# Antibody substitutions at the BRCT domain of a DNA ligase

An arginine on a helix is the most distinctive residue of this site, which also takes in two prominent lysines and a loop rich in glycine, serine and threonine. The target is the BRCT domain of DNA ligase from Brevibacillus brevis, and the binder is an antibody Fv.

Target sequence: GADLPFSGKTIVLTGTLTQMSRQEAEEAIARLGGKVTGSVSKKTDLVIAGEKAGSKLEKAEKLGVAVMDEAGFLQVLESNA

Starting design: VH: EVQLVQSGAEVKKPGASVKVSCKASGYTFTFFYMHWVRQAPGQGLEWIGYIDPEDDSTTYRRKFQGRVTMTADTSTSTVYMELSSLRSEDTAVYYCARGVGEDNDYAFGYWGQGTLVTVSS VL: DVQVTQSPSSLSASVGDRVTITCRSSQSLLLFKGTNELSWYLHKPGKAPQLLIYEASILQSGVPDRFSGSGSGTDFTLTISSLQPEDFATYYCQQSLFNPLTFGQGTKVEIK

Predicted complex (target, then binder):
Amino acid sequence: GADLPFSGKTIVLTGTLTQMSRQEAEEAIARLGGKVTGSVSKKTDLVIAGEKAGSKLEKAEKLGVAVMDEAGFLQVLESNA
Amino acid sequence: EVQLVQSGAEVKKPGASVKVSCKASGYTFTFFYMHWVRQAPGQGLEWIGYIDPEDDSTTYRRKFQGRVTMTADTSTSTVYMELSSLRSEDTAVYYCARGVGEDNDYAFGYWGQGTLVTVSS
Amino acid sequence: DVQVTQSPSSLSASVGDRVTITCRSSQSLLLFKGTNELSWYLHKPGKAPQLLIYEASILQSGVPDRFSGSGSGTDFTLTISSLQPEDFATYYCQQSLFNPLTFGQGTKVEIK
Repeated sequence: GADLPFSGKTIVLTGTLTQMSRQEAEEAIARLGGKVTGSVSKKTDLVIAGEKAGSKLEKAEKLGVAVMDEAGFLQVLESNA
Repeated sequence: EVQLVQSGAEVKKPGASVKVSCKASGYTFTFFYMHWVRQAPGQGLEWIGYIDPEDDSTTYRRKFQGRVTMTADTSTSTVYMELSSLRSEDTAVYYCARGVGEDNDYAFGYWGQGTLVTVSS
Repeated sequence: DVQVTQSPSSLSASVGDRVTITCRSSQSLLLFKGTNELSWYLHKPGKAPQLLIYEASILQSGVPDRFSGSGSGTDFTLTISSLQPEDFATYYCQQSLFNPLTFGQGTKVEIK
């Protein structure tokens, strides 16, 4: 609902997560109200960047899209377990 | 211009595997998921899964988990889908597809021409 | 799995007719800010599917404006305002909010 941390958010995952697979991250984001997409645009609400994040992270920074690292993502998941 | 060009038709026996390729051009290959969708004769469209070419991460429809493997080769901008332990019900036209973009990777604006895979004994 | 069910399964119409096809989802497809995760495709034998409408109402580039989409939540409609001979095809709706992505069973439109 409206009280979920990713409710209504379009989120891009980039780079390698060390604590879970991409599919697991996508499922977790969905449970918390978000939608994962593969492409970054000005309409993207958040990019979650793992290790060795590449050109999608660079595009997010150029467009002014908010970025969260894996530690921040895990804290959101733990706070909403 | 976005183009998706697939490998040619395949005839296989039950129990074999097939590997279909999809070569992308006209856009930045690693920025978009590549999906696979099939249509068996007389049937509707069935989504199989997708791959993120940035890191080869995949999401598969559960019924295909364990039989499908998708990979990407960024040097050739080509995605591959391999389906193993083939059965006659796997006879279908297999399509690769890409989303429209702009945060919508799940409305398929671009399609390959299709690859007929026939599984017969 | 979230099911999307089309009605009718087939129809016959004349050139110039207004045609409507409905799609009903077993769960709401409405996301934030009024975005509905529902697309419409046209499919002809021997060709790849062609996207007509996405997000329930956005016309894909290159698609004639006689095609329009409407609806929200669970109930959606594709409208062809004036049927043309090239519109003979099977039409599919597709939901894109829930994994697995699912398509309707199809609606075959035949030109009289």

All structures and binding effects are computed, not measured, and may be mistaken. Binder residues are marked heavy or light and numbered sequentially along each chain. Each round is compared with the parent, the best design so far.

## Round 1: heavy Y33L

With heavy Y33L, the binder's hold is predicted to loosen. The CDR-H1 tyrosine rests against target T37 and G38, where a flat ring may fit better than a branched leucine. The variant has no reliable bound model to confirm this, and the parent stays.

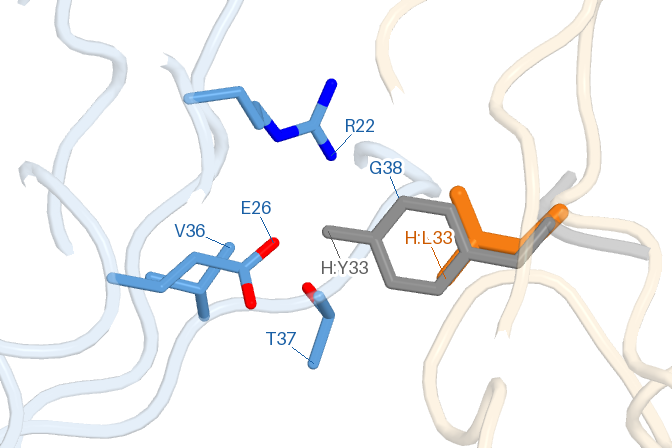
Heavy Y33L near target T37 and G38, with the old side chain gray, the new one orange and target residues blue. In every panel, a dashed line is a polar contact in that particular model; the text goes by what most predictions agree on, which may be fewer bonds.

## Round 2: heavy D52W, heavy S57W, light F32D

Given heavy D52W, heavy S57W and light F32D, the antibody is expected to bind less strongly. In the parent, heavy D52 forms salt bridges with target R22 and K56, heavy S57 hydrogen-bonds to target R22, and light F32 lies against target G8. Losing the salt bridges is a plausible cost, but the variant's placement is uncertain and the causes are inseparable. None is kept.

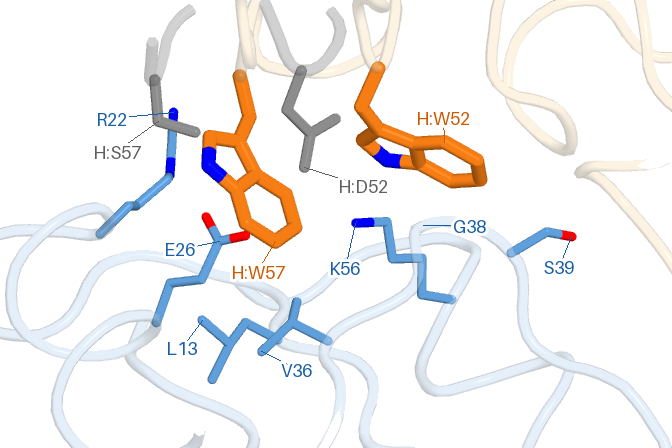
Heavy D52W and S57W near target R22, E26 and K56.

## Round 3: heavy Y33A, E54D, D55N

Heavy Y33A, E54D and D55N together seem unfavorable to predicted binding. They remove the ring beside target T37 and G38, shorten an acid that reaches target T14, G15 and R22, and neutralize another partner of that arginine. Any could matter, and no dependable complex emerges. The parent stands.

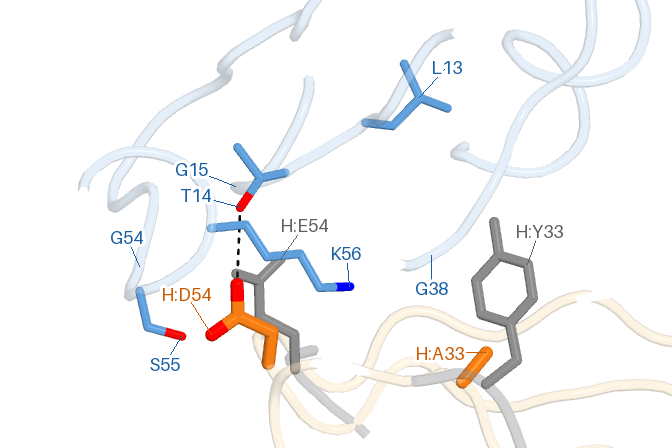
Heavy E54D and Y33A near target T14, G15, G38 and K56.

## Round 4: heavy D103H

The computed effect of heavy D103H on binding is negative. The CDR-H3 aspartate sits against target T10 and K43. Histidine may be too bulky there, although its position cannot be modelled with confidence. The substitution is dropped.

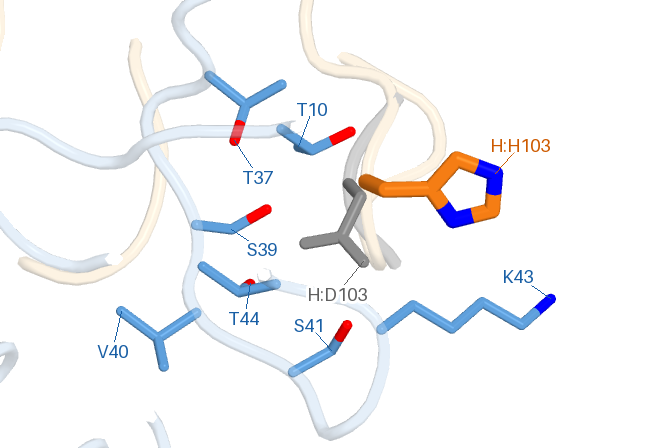
Heavy D103H near target T10, S39 and K43.

## Round 5: heavy F31D

Heavy F31D moves predicted binding upward. The CDR-H1 phenylalanine leans on target S55 and K59, whereas aspartate hydrogen-bonds to that serine. A small acid probably suits this polar, lysine-flanked patch better than a hydrophobic ring. Although heavy T59 loses its hydrogen bond to target E26, the variant becomes the parent.

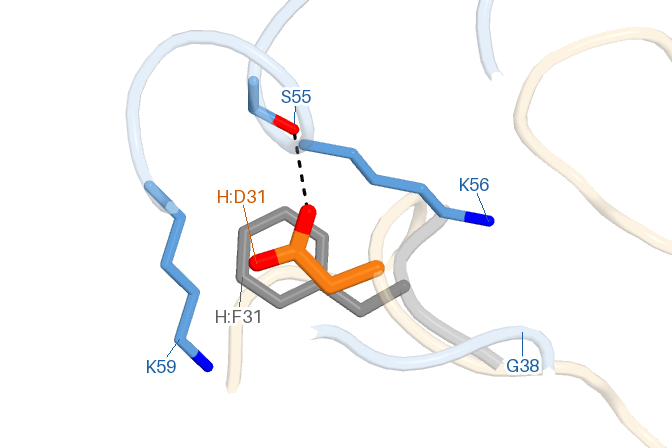
Heavy F31D near target S55, K56 and K59.

## Round 6: heavy D103S, light F32G, light E37Y

If heavy D103S, light F32G and light E37Y are introduced, modelled binding improves greatly. Where aspartate rested against target K43, heavy S103 hydrogen-bonds to target S39, S41 and T44. Light Y37 trades a salt bridge with target K35 for packing, and light G32 only grazes target G8.

Elsewhere, light L31 settles against target G8 and the light L97 backbone hydrogen-bonds to target K35, while light K33 loses a salt bridge to target D45. The gain belongs to the set, and all three substitutions carry forward.

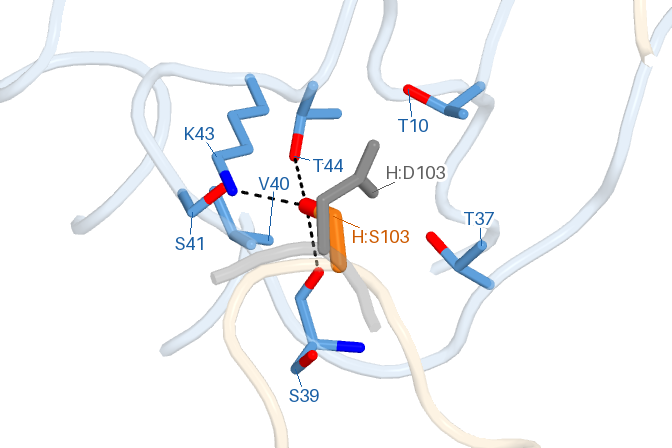
Heavy D103S near target S39, S41 and T44.

## Round 7: heavy D55N, S103D

With heavy D55N and S103D present, the predicted hold is about the same. Heavy N55 hydrogen-bonds to the target G15 backbone, but heavy positions 54 and 55 both lose salt bridges to target R22. The restored heavy D103 hydrogen-bonds to target T10, T37, S39 and T44, suggesting that serine is not the only small polar residue that fits. The parent is retained.

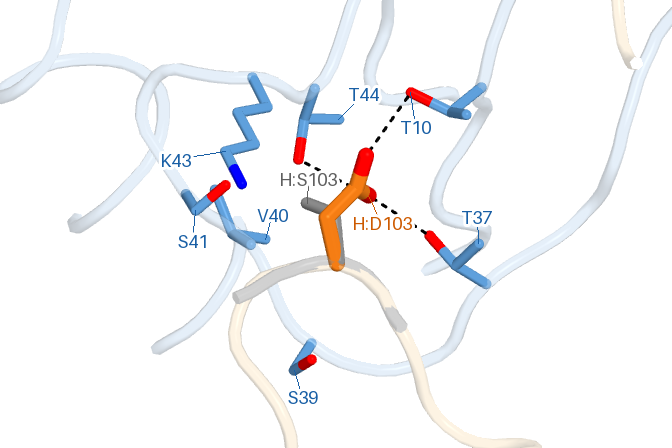
Heavy S103D near target T10, T37, S39 and T44.

## Round 8: heavy D31A, heavy D105S, light L97R

Carrying heavy D31A, heavy D105S and light L97R, the antibody is expected to bind far less strongly. In the parent, these positions hydrogen-bond to target S55, to target G38 and S39, and (through the backbone) to target K35, respectively. The variant cannot be placed reliably, so which change costs most is unresolved. All are discarded.

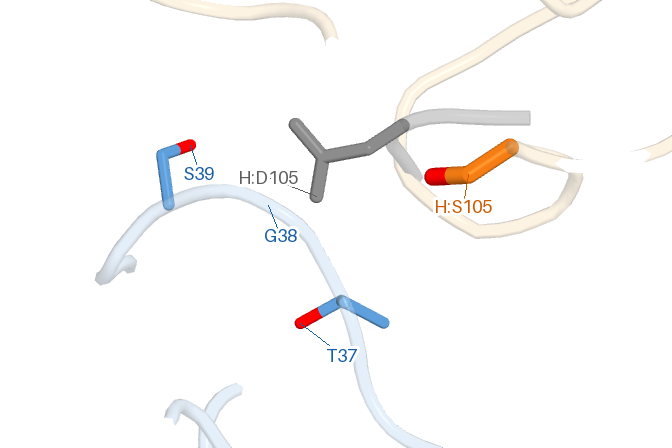
Heavy D105S near target T37, G38 and S39.

## Round 9: heavy Y33F, light L31F

Heavy Y33F and light L31F appear favorable to computed binding. Heavy F33 gives up a hydrogen bond to the target T37 backbone but keeps its ring against target T37 and G38. Light F31 retains leucine's contacts with target G8 and K35 and adds target K9 and G34. This broader coverage may explain the gain, though neither substitution is tested alone. Both enter the parent.

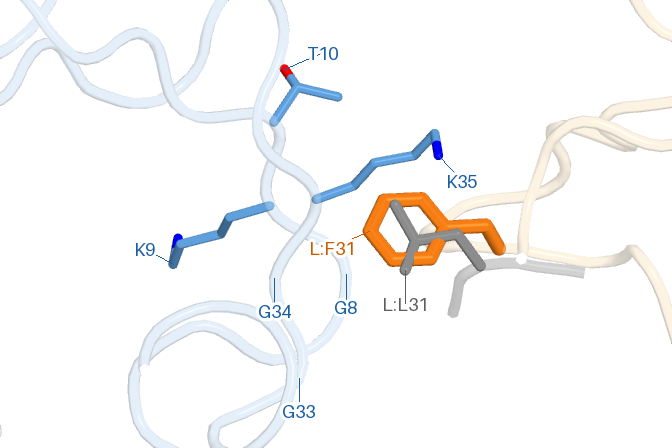
Light L31F near target G8, K9, G34 and K35.

## Round 10: heavy F32R, Y106V

The predicted effect of heavy F32R with Y106V is roughly neutral. Heavy R32 replaces packing against target S39 with a hydrogen bond. Heavy V106 merely brushes target K35, whereas tyrosine covered target K35 through T37. Heavy E102 gains a salt bridge to target K59, and heavy E54 loses contacts with target T14 and G15. Gains and losses may cancel, and the parent stays.

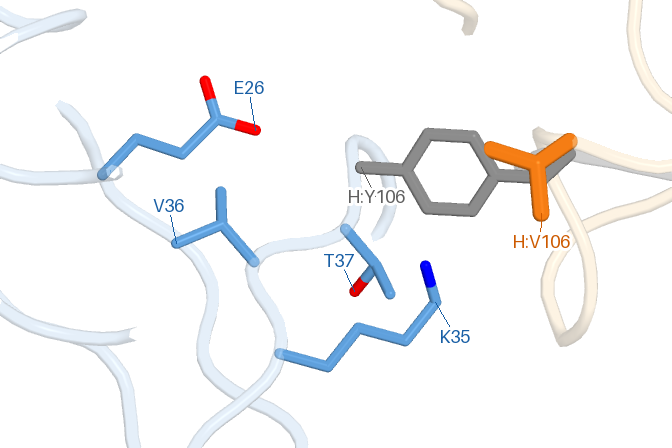
Heavy Y106V near target K35, V36 and T37.

## Round 11: heavy D105H

Heavy D105H sends predicted binding sharply downward. The aspartate lies along target T37 to S39, hydrogen-bonding to the backbone of target G38 and S39 and to that serine's side chain. With histidine, the antibody sits differently and the residue meets target D45 instead. The compact carboxylate probably anchors CDR-H3 on this loop, and it is retained.

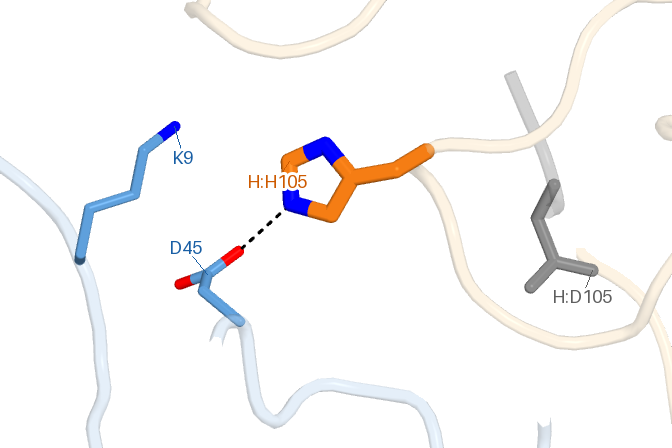
Heavy D105H near target K9 and D45, with the old binder laid onto the new pose.

## Round 12: heavy S103F, light F31K

If heavy S103F and light F31K are introduced, modelled binding weakens greatly. Heavy F103 touches target K43 but loses serine's hydrogen bonds to target S39, S41 and T44. Light K31 gives up the ring's broad contact and scarcely reaches target G33 and G34, perhaps repelled by target K9 and K35. Either loss could dominate, and neither substitution is kept.

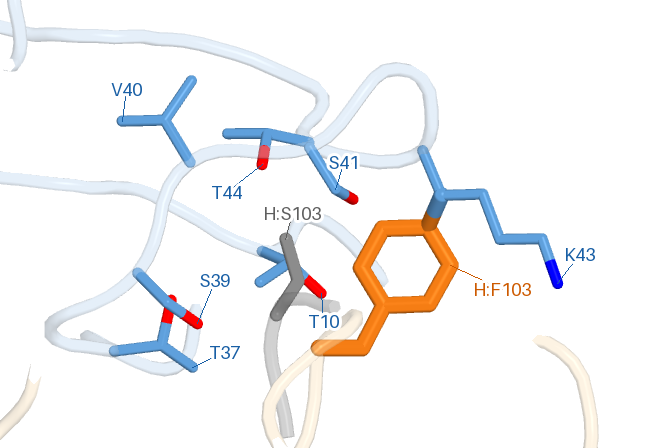
Heavy S103F near target S39, S41, K43 and T44.

## Round 13: heavy S57Y

Provided heavy S57Y is present, the hold is predicted to tighten. The CDR-H2 serine contacts only target R22, while tyrosine extends along the helix over target R22, Q23 and E26. Heavy E54 switches its salt bridge from target R22 to K56, and heavy S103 adds a hydrogen bond to the target T44 backbone. These gains apparently outweigh the hydrogen bonds lost from heavy Y50 and T59 to target E26. The tyrosine carries forward.

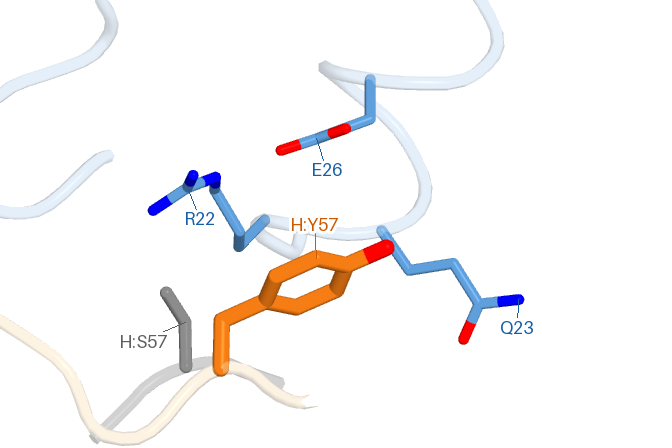
Heavy S57Y near target R22, Q23 and E26.

## Round 14: heavy E54T, S103H

With heavy E54T and S103H, the antibody is expected to bind much less strongly. The shorter heavy T54 loses hydrogen bonds to target T14 and G15 and the salt bridge to target K56. Heavy H103 keeps only its contact with target K43, shedding serine's hydrogen bonds. This agrees with round 4, although both substitutions may contribute. The parent stands.

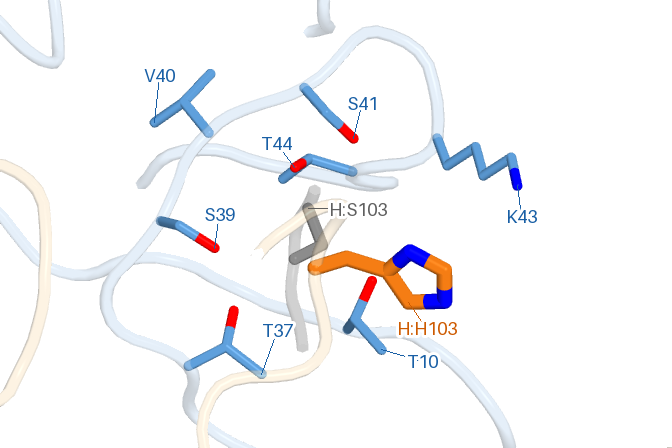
Heavy S103H near target S39, S41, K43 and T44.

## Round 15: light Y37F

Light Y37F seems inconsequential for predicted binding. Either ring in this CDR-L1 position lies against target K35, which suggests that the hydroxyl adds little. The parent keeps its tyrosine.

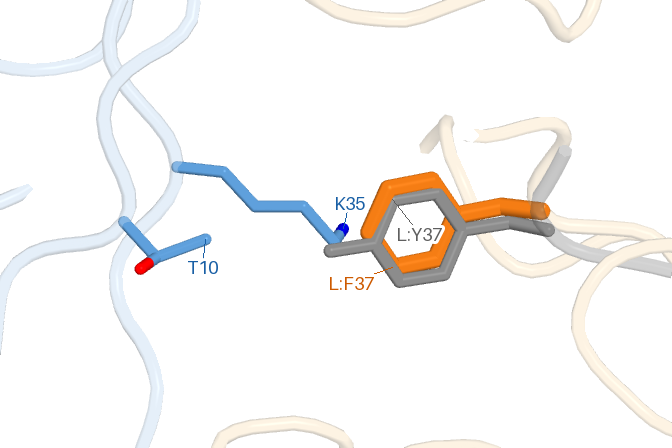
Light Y37F near target T10 and K35.

## Round 16: heavy T28I, F32D, D52A

The computed effect of heavy T28I, F32D and D52A on binding is negative. Heavy I28 loses a marginal contact with target S55, heavy D32 hardly meets target S39 where the ring once packed, and heavy A52 cannot form the salt bridge to target R22. That lost charge pair is a plausible cause but is not isolated. Heavy Y106 gains contact with target T37, yet the set is dropped.

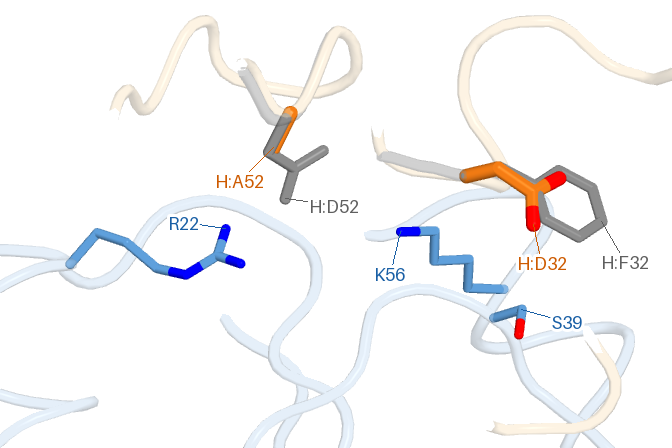
Heavy D52A and F32D near target R22, S39 and K56.

## The final design and what the target wants

The best design is that of round 13, with heavy F31D, Y33F, S57Y and D103S and light L31F, F32G and E37Y. Its predicted binding is far better than the starting design's, and its interface is modelled with confidence.

Final design: VH: EVQLVQSGAEVKKPGASVKVSCKASGYTFTDFFMHWVRQAPGQGLEWIGYIDPEDDYTTYRRKFQGRVTMTADTSTSTVYMELSSLRSEDTAVYYCARGVGESNDYAFGYWGQGTLVTVSS VL: DVQVTQSPSSLSASVGDRVTITCRSSQSLLFGKGTNYLSWYLHKPGKAPQLLIYEASILQSGVPDRFSGSGSGTDFTLTISSLQPEDFATYYCQQSLFNPLTFGQGTKVEIK

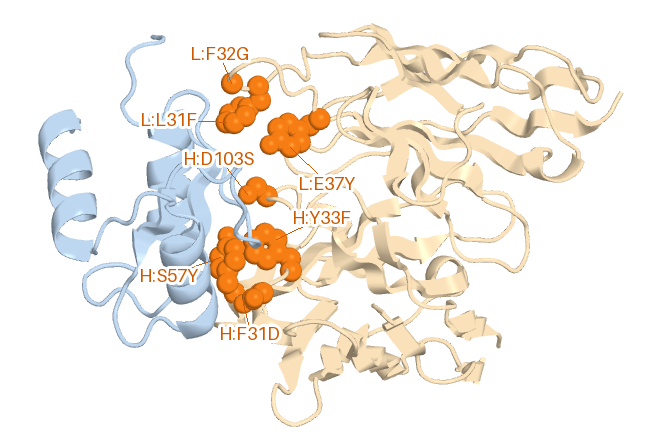
The whole final complex, with the target pale blue, the binder pale orange and side chains that differ from the start as orange spheres.

The predictions favor small polar side chains against the target loop from T37 to T44: aspartate at heavy 105, and serine or possibly aspartate at heavy 103. They also favor acids facing the basic patch, with heavy D31 at target S55, heavy D52 at target R22, and heavy E54 at target T14 and K56. The charge at heavy 55 appears less important.

Around these polar contacts, the models prefer aromatic rings: heavy 33 over target T37 and G38, heavy 57 along the helix bearing target R22, and light 31 and 37 beside target K35. Hydroxyls at heavy 33 and light 37 seem dispensable.

Single substitutions argue against histidine at heavy 103 or 105 and leucine at heavy 33. Less directly, combined substitutions argue against phenylalanine at heavy 103, lysine at light 31, and removing the acids at heavy 52 or 54.